# A nanobody against a UPF0033 domain

The target is a UPF0033 domain-containing protein from Pseudomonadota.

Target sequence: MSDNEQDISVIGSSCPVPLIKLSQAVAEMAQGETLTITGDDPIFEVGVRDFCEANGHEILDVKVHAGGRIEIHIKV

Starting nanobody, numbered sequentially along the chain: QVQLVESGGGLVQAGGSLRLSCAASGSTAGLFQEGWYRQAPGKERELVAAIFIHRGRTYYADSVKGRFTISRDNAKNTVYLQMNSLKPEDTAVYYCAAFDLAVLEQYWGQGTQVTVSS

In silico complex, binder last:
Amino acid sequence: MSDNEQDISVIGSSCPVPLIKLSQAVAEMAQGETLTITGDDPIFEVGVRDFCEANGHEILDVKVHAGGRIEIHIKV
Amino acid sequence: QVQLVESGGGLVQAGGSLRLSCAASGSTAGLFQEGWYRQAPGKERELVAAIFIHRGRTYYADSVKGRFTISRDNAKNTVYLQMNSLKPEDTAVYYCAAFDLAVLEQYWGQGTQVTVSS
Repeated sequence: MSDNEQDISVIGSSCPVPLIKLSQAVAEMAQGETLTITGDDPIFEVGVRDFCEANGHEILDVKVHAGGRIEIHIKV
Repeated sequence: QVQLVESGGGLVQAGGSLRLSCAASGSTAGLFQEGWYRQAPGKERELVAAIFIHRGRTYYADSVKGRFTISRDNAKNTVYLQMNSLKPEDTAVYYCAAFDLAVLEQYWGQGTQVTVSS
């Protein structure tokens, strides 16, 4: 078992940058590994949810923070 | 490559309606998300509405909720923005954008002018 927990911040970035970074990170990951991505773009959460559904990734947790920041924990 | 062609802009009186269209052509199989942006003189470009192709999820900026509707005809690869109850504040150049997830590229149309007079 490798320690492949990643923590990516895309706070301050707008579409398409959050999805580009998520896609690039996932491309380097094995099935079953996890990452956390945090963003504040208005379509960040809906974009990440649609990405995960399209690619078969599991959303493990969603945390809502102040200032429109949303933290999403994903299992690839 | 993807080409985006907007149409439907013009001059309209306040309270009126317009429907914008954005036809996508070329290598469209990887398109994931489409949207409408606008830029008024002296203002930053802002996202107005978005649609995610996989499940049809939509987003609207607070300033247009209840007045604008985004929709997509998947067979024609065309996204629409129905704009009702138009206000002078809606005056801007409207840009269609599409994001291709397979190649990680964003495409933009040339923009169409919408002018709302009082």

Every structure and every change in binding here comes from computation rather than measurement.

## CDR1 and CDR2

Our first variant is G30S/L31I/R57T/A102G. Of these nanobody residues, only Arg57 steadily touches the target, lying against its Val46 and forming salt bridges with its Asp50 and Glu53. The variant ranks about level with the starting design, which remains our reference. Thr57 keeps only the Val46 contact, so those salt bridges appear dispensable, perhaps because exposed charges are well served by water.

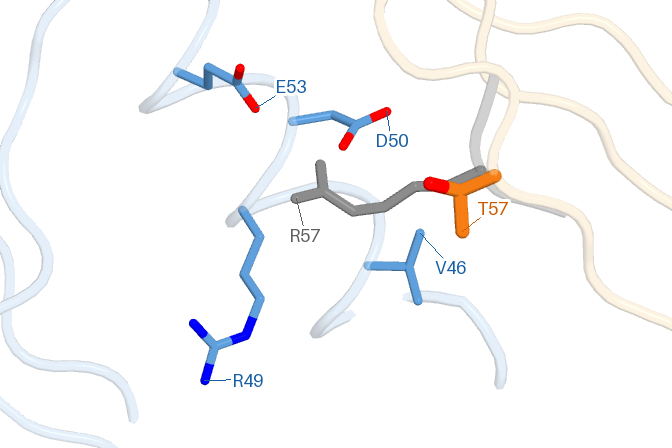
R57T near target Val46, Asp50 and Glu53, with the old side chain gray, the new one orange and the target blue. These views use one predicted model apiece and draw its polar contacts as dashes; only those that persist from model to model count as bonds in the text.

Next comes F32N/F52S/R57G/L101A. Alongside Arg57, this replaces Phe32, which touches target Leu19, Asp50 and Phe51; Phe52, which covers target Ile43, Val46, Gly47 and Asp50; and Leu101, which meets target Phe51. The modelled interaction gets much weaker, and no reliable pose emerges. Probably too much nonpolar surface disappears at once.

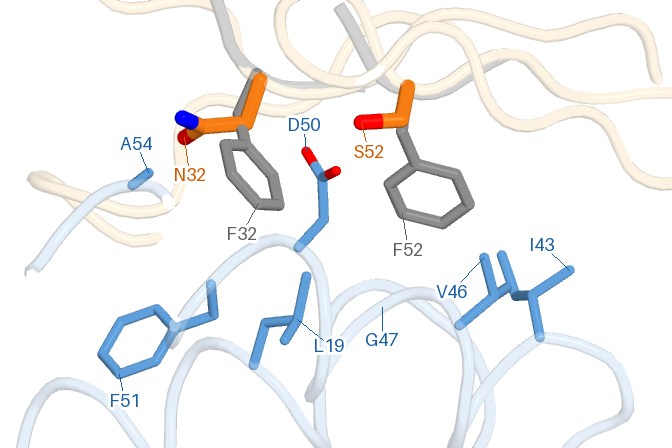
F52S and F32N laid onto the reference pose, near target Leu19, Ile43, Val46 and Phe51.

In Q33Y/I53L, both original residues are marginal: Gln33 grazes target Cys15 and Ile43, and Ile53 grazes target Asp50. The pair is predicted to stabilize the complex and becomes the reference. Leu53 stays marginal, while Tyr33 settles against target Pro16, Leu19 and Ile43. A ring filling this nonpolar patch is the likely explanation, although the two replacements arrive together.

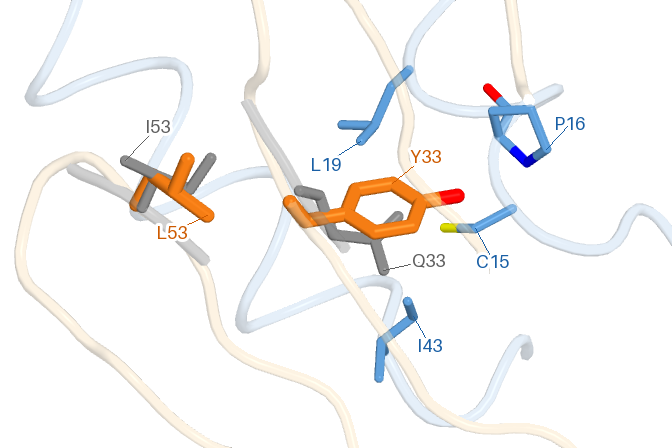
Q33Y and I53L, with target Cys15, Pro16, Leu19 and Ile43.

## The helix around target Asp50 and its neighbors

Now consider H54V/R57N/D100N/L101M. His54 touches target Glu53 and Ala54 and makes a backbone hydrogen bond to Asp50. Arg57 has its salt bridges, Asp100 has no steady partner, and Leu101 meets target Phe51. This variant is expected to be a stronger binder, so we carry all four replacements forward.

Val54 rests on target Asp50 and Glu53, Asn57 only skims the surface, and Met101 reaches target Leu19 as well as Phe51. The nanobody's Arg55 switches its salt bridge from Glu53 to Asp50. A closer fit along the helix may help, but no single replacement can take the credit.

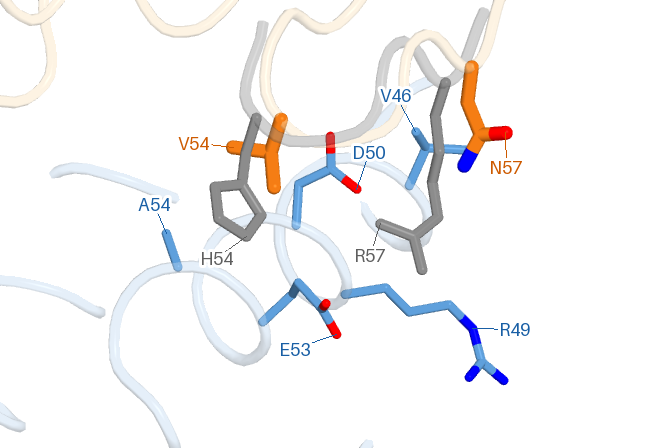
H54V and R57N beside target Val46, Asp50, Glu53 and Ala54.

Y33W/A50V enlarges two nanobody residues. In the current reference, Tyr33 touches target Cys15, Leu19 and Ile43, while Ala50 just brushes Ile43. The variant ranks far lower. Val50 gains a hold on Ile43, but Trp33 retains only Cys15, suggesting that the two bulkier groups fit this space poorly.

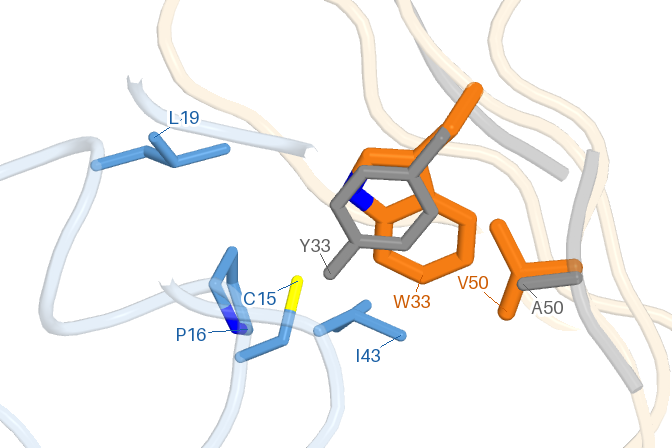
Y33W and A50V near target Cys15, Leu19 and Ile43.

With Y33N/F52L/F99L/L104T we change Tyr33, Phe52 over target Ile43, Val46 and Gly47, Phe99 over target Pro16, Leu19 and Ile20, and Leu104 against Ile20. A large destabilization is predicted, with no trustworthy pose. Removing three aromatic rings plausibly strips out the core of the interface.

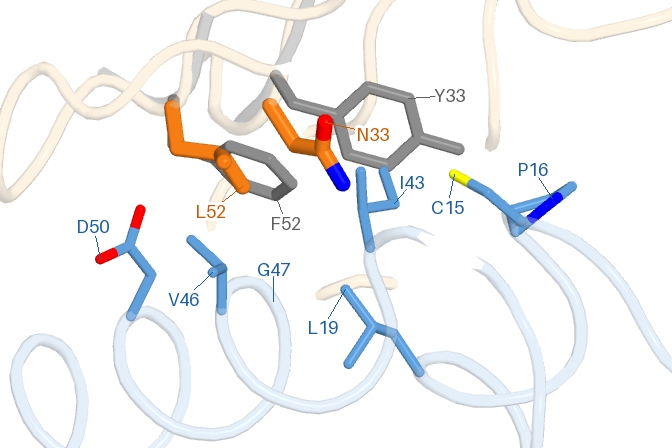
F52L and Y33N, with target Cys15, Leu19, Ile43 and Val46.

Take V54Y/R55L/Y59N/L104F. Val54 lies on target Asp50 and Glu53, and Arg55 touches these and Arg49, pairing its charge with Asp50. Tyr59 covers target Pro42 and Ile43, and Leu104 meets Ile20. Here the modelled interaction gets weaker. Although Phe104 extends to target Ser23 and Gln24, Leu55 cannot form a salt bridge and Asn59 lets go of Pro42. Either loss could outweigh the added contact.

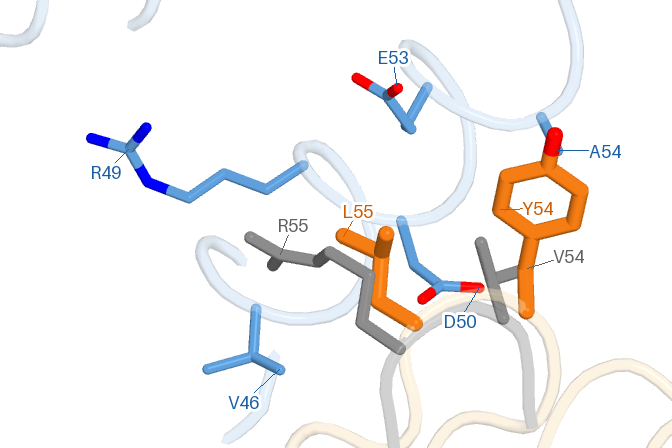
R55L and V54Y along target Arg49, Asp50, Glu53 and Ala54.

## The patch from target Cys15 to Gln24

Y33H/R55Q/F99L/L104Y alters the Arg55 charge pair with target Asp50, along with the three residues covering target Cys15, Pro16, Leu19 and Ile20. We expect a much weaker binder. Tyr104 gains a hydrogen bond to target Ser23, but His33 keeps only Cys15, Leu99 keeps only Pro16, and Gln55 has no salt bridge. A new bond at the rim apparently cannot make up for these losses.

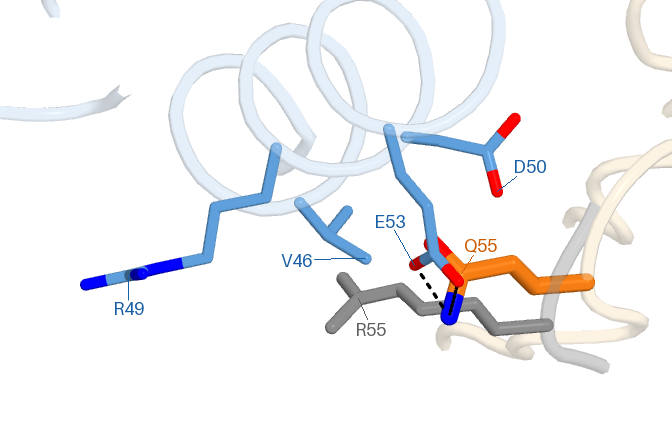
R55Q beside target Arg49, Asp50 and Glu53.

Y33S changes just the tyrosine that spans target Cys15, Leu19 and Ile43. It ranks lower. Ser33 makes no steady contact, so here we have direct support for the tyrosine's contribution, most likely through covering nonpolar surface that serine cannot reach.

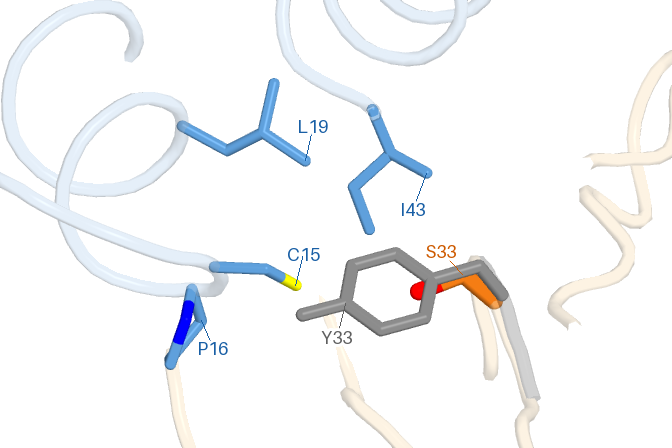
Y33S, with target Cys15, Pro16, Leu19 and Ile43.

N57Y/F99W/L104Y/Q106W puts large rings at four positions. Beforehand, Asn57 skims target Val46 and Asp50, Phe99 covers target Pro16, Leu19 and Ile20, Leu104 meets Ile20, and Gln106 meets Pro16. The set is predicted to destabilize the complex greatly. Trp99 keeps the same partners and Trp106 adds target Cys15, but Tyr104 trades Ile20 for Ser23. The nanobody's Tyr33 and Met101 both lose Leu19, so the extra bulk may disturb neighboring side chains.

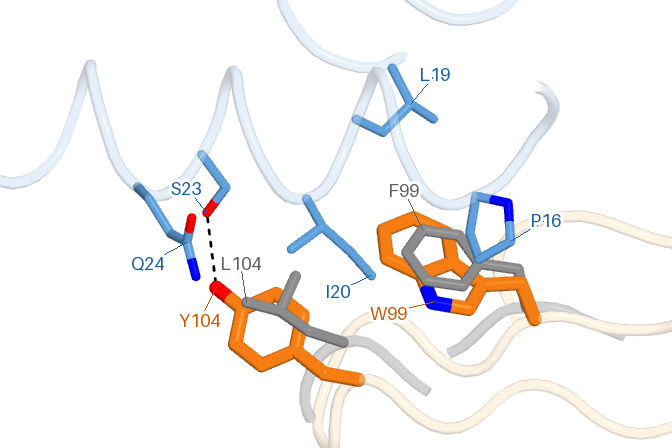
F99W and L104Y near target Pro16, Leu19, Ile20 and Ser23.

F52G/V54A/F99I/L104G shrinks side chains on both sides: Phe52 and Val54 along the target's Asp50 helix, and Phe99 and Leu104 around its Ile20. The variant ranks far lower and has no dependable pose. The smaller residues probably leave gaps, and the glycines may also loosen the loops.

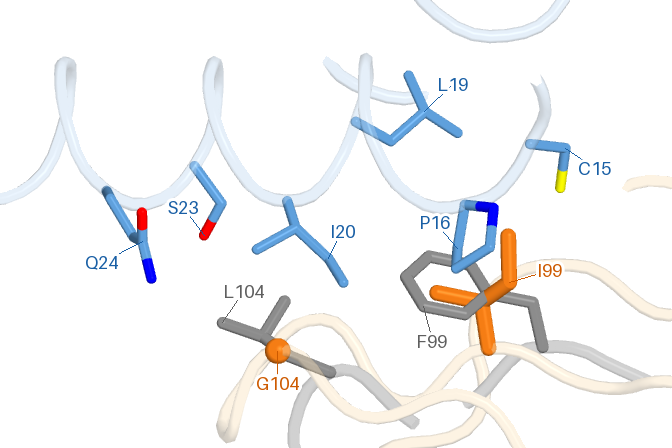
F99I and L104G, with target Pro16, Leu19, Ile20 and Ser23.

In Y33H/A50L/N57S/L104F, we replace Tyr33 and Ala50 beside target Ile43, Asn57 near target Val46, and Leu104 on target Ile20. The modelled interaction weakens sharply. Leu50 reaches Ile43 and Phe104 adds Ser23, yet His33 hardly touches the target. The nanobody's Leu47 also loses Ile43, and its Phe99 loses Leu19 and Ile20. Added bulk seems to displace existing contacts.

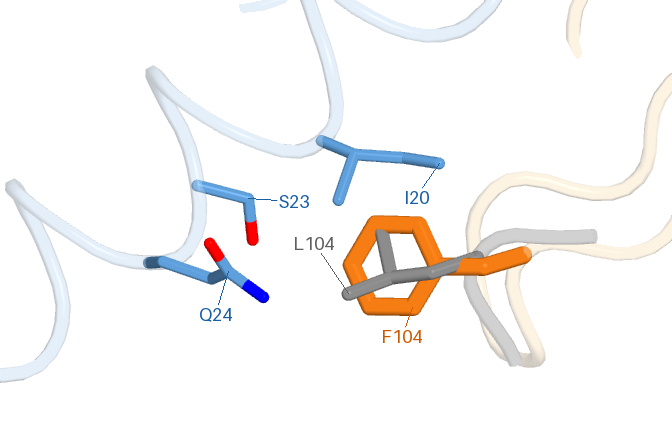
L104F beside target Ile20, Ser23 and Gln24.

## Across the CDR2 face

Y33H/V54H/N57R/M101L changes Tyr33 and restores three starting residues, replacing Val54 on target Asp50 and Glu53, the lightly touching Asn57, and Met101 on target Leu19 and Phe51. The result is expected to be a far weaker binder. Arg57 regains both salt bridges, but Leu101 loses Leu19, His33 only grazes its patch, and Arg55 switches back to Glu53. Again, the Arg57 charge pairs seem worth less than a snug fit.

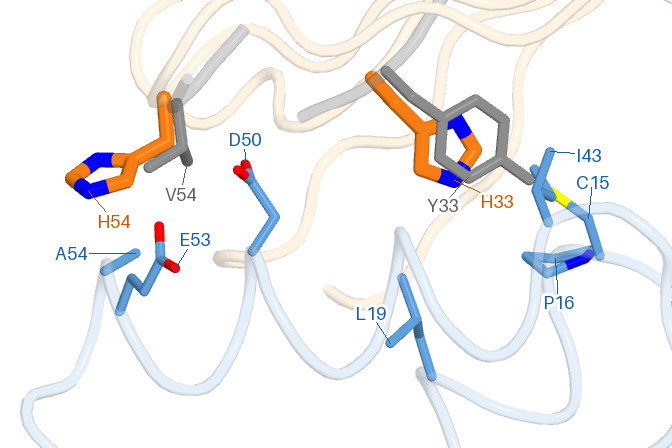
V54H and Y33H, with target Cys15, Leu19, Ile43, Asp50 and Glu53.

Next is Y33F/L53Y/Y59R/F99H. Tyr33 and Phe99 share target Leu19, Leu53 brushes target Asp50, and Tyr59 covers target Pro42 and Ile43. This combination ranks much lower, without a credible pose. Arginine and histidine may be too polar for these surfaces, and we cannot tell whether the Tyr33 hydroxyl matters.

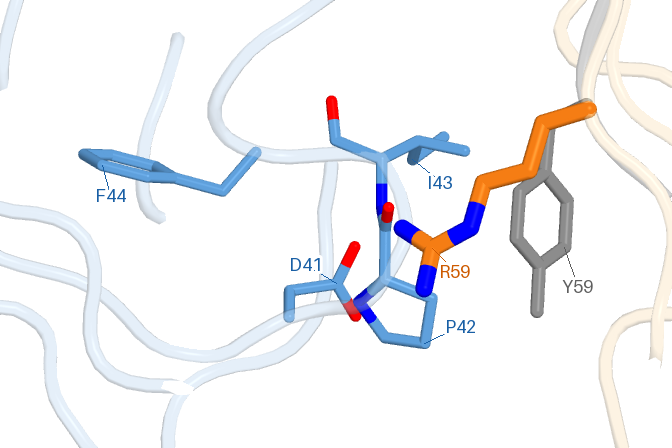
Y59R laid onto the reference pose, near target Asp41, Pro42, Ile43 and Phe44.

V54H/Q106M replaces the valine on target Asp50 and Glu53 and the glutamine on target Pro16. It is predicted to destabilize the complex substantially. Met106 keeps Pro16 and His54 adds target Ala54, but Tyr33 loses Leu19 and Arg55 again swaps Asp50 for Glu53. That swap accompanies His54 in both variants that restore it, hinting that valine suits this loop better, though Met106 could share the blame.

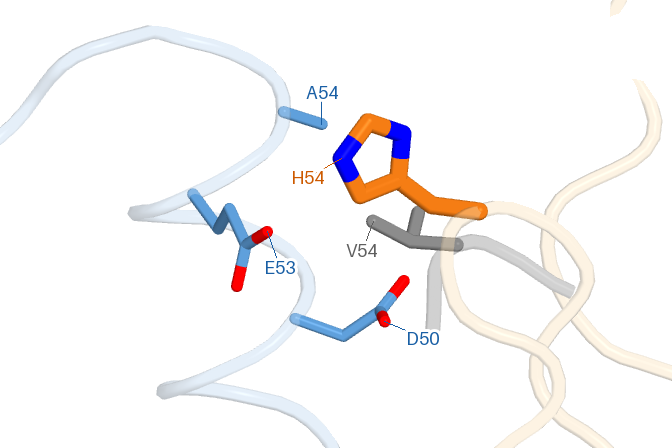
V54H against target Asp50, Glu53 and Ala54.

F52N changes only the ring lying over target Ile43, Val46 and Gly47. The modelled interaction becomes far weaker, and no convincing pose remains. Glycine leaves an open spot on a helix that a flat ring can cover, and a small polar amide is probably a poor substitute.

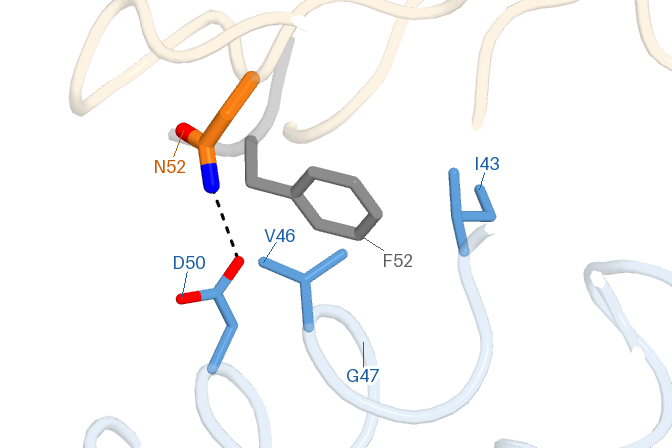
F52N, with target Ile43, Val46, Gly47 and Asp50.

## Around target Asp50 and Phe51

F32L replaces a ring that touches target Leu19, Gly47, Asp50 and Phe51. The variant ranks higher and becomes the reference. Leu32 itself keeps only Asp50. Elsewhere, Val54 gains a backbone hydrogen bond to Asp50, Asn57 settles on target Val46, and Met101 gains target Ala54 while losing Leu19. The leucine's own contacts do not explain the gain, but its smaller size may let the neighboring loops seat better.

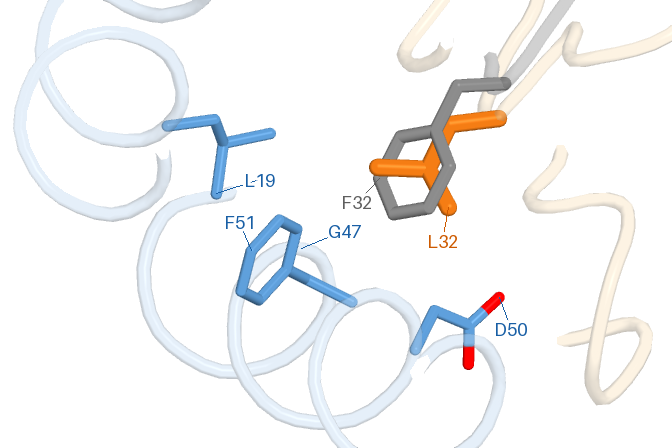
F32L near target Leu19, Gly47, Asp50 and Phe51.

Y33M/L53Y/V54Y/R55K changes Tyr33, on target Cys15, Leu19 and Ile43, and three residues at target Asp50: Leu53 grazes it, Val54 rests on it, and Arg55 forms a salt bridge with it. A much weaker binder is expected. The pose shifts, Met33 holds only Ile43, and Phe99 loses Leu19 and Ile20. Lys55 makes no salt bridge despite its charge. The changes probably pull the nanobody off its nonpolar footing.

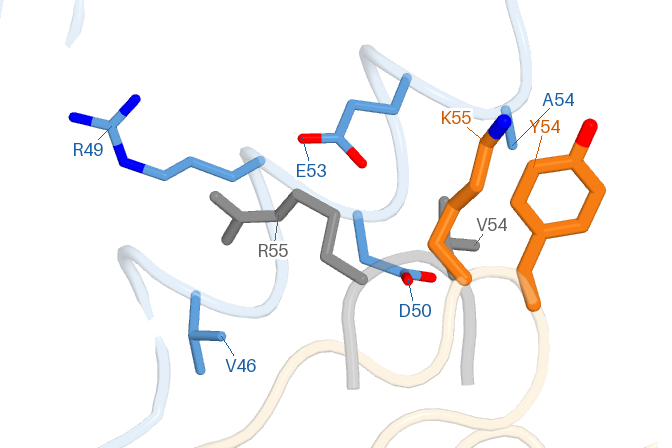
R55K and V54Y beside target Arg49, Asp50, Glu53 and Ala54.

## What the target wants

The best design carries F32L/Q33Y/I53L/H54V/R57N/D100N/L101M. It ranks far higher than the start, and its interface is predicted with confidence.

Final sequence: QVQLVESGGGLVQAGGSLRLSCAASGSTAGLLYEGWYRQAPGKERELVAAIFLVRGNTYYADSVKGRFTISRDNAKNTVYLQMNSLKPEDTAVYYCAAFNMAVLEQYWGQGTQVTVSS

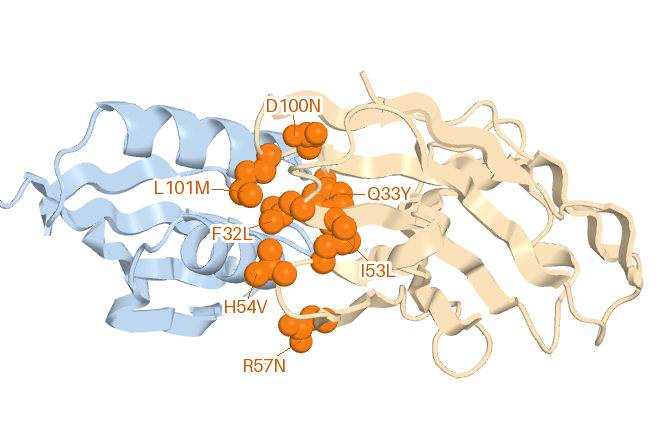
The final complex, with the target pale blue, the nanobody pale orange and side chains that differ from the start as orange spheres.

The predictions favor well-fitted aromatic rings over the target's nonpolar surface. Single replacements support Phe52 over target Ile43, Val46 and Gly47, and Tyr33 over target Cys15, Leu19 and Ile43. Combined variants suggest keeping Phe99 over target Pro16, Leu19 and Ile20, and Tyr59 over target Pro42 and Ile43.

Around these rings, the predictions favor modest size. Leucine ranks above phenylalanine at nanobody position 32. With less direct evidence, they also favor Ala50, Val54, Met101 and Leu104, with Arg55 pairing with target Asp50. Position 57 appears not to need a charge.

They argue against small polar residues at positions 33 and 52, against crowding the interface with several larger side chains, and against gaining contacts at the rim while uncovering the nonpolar center.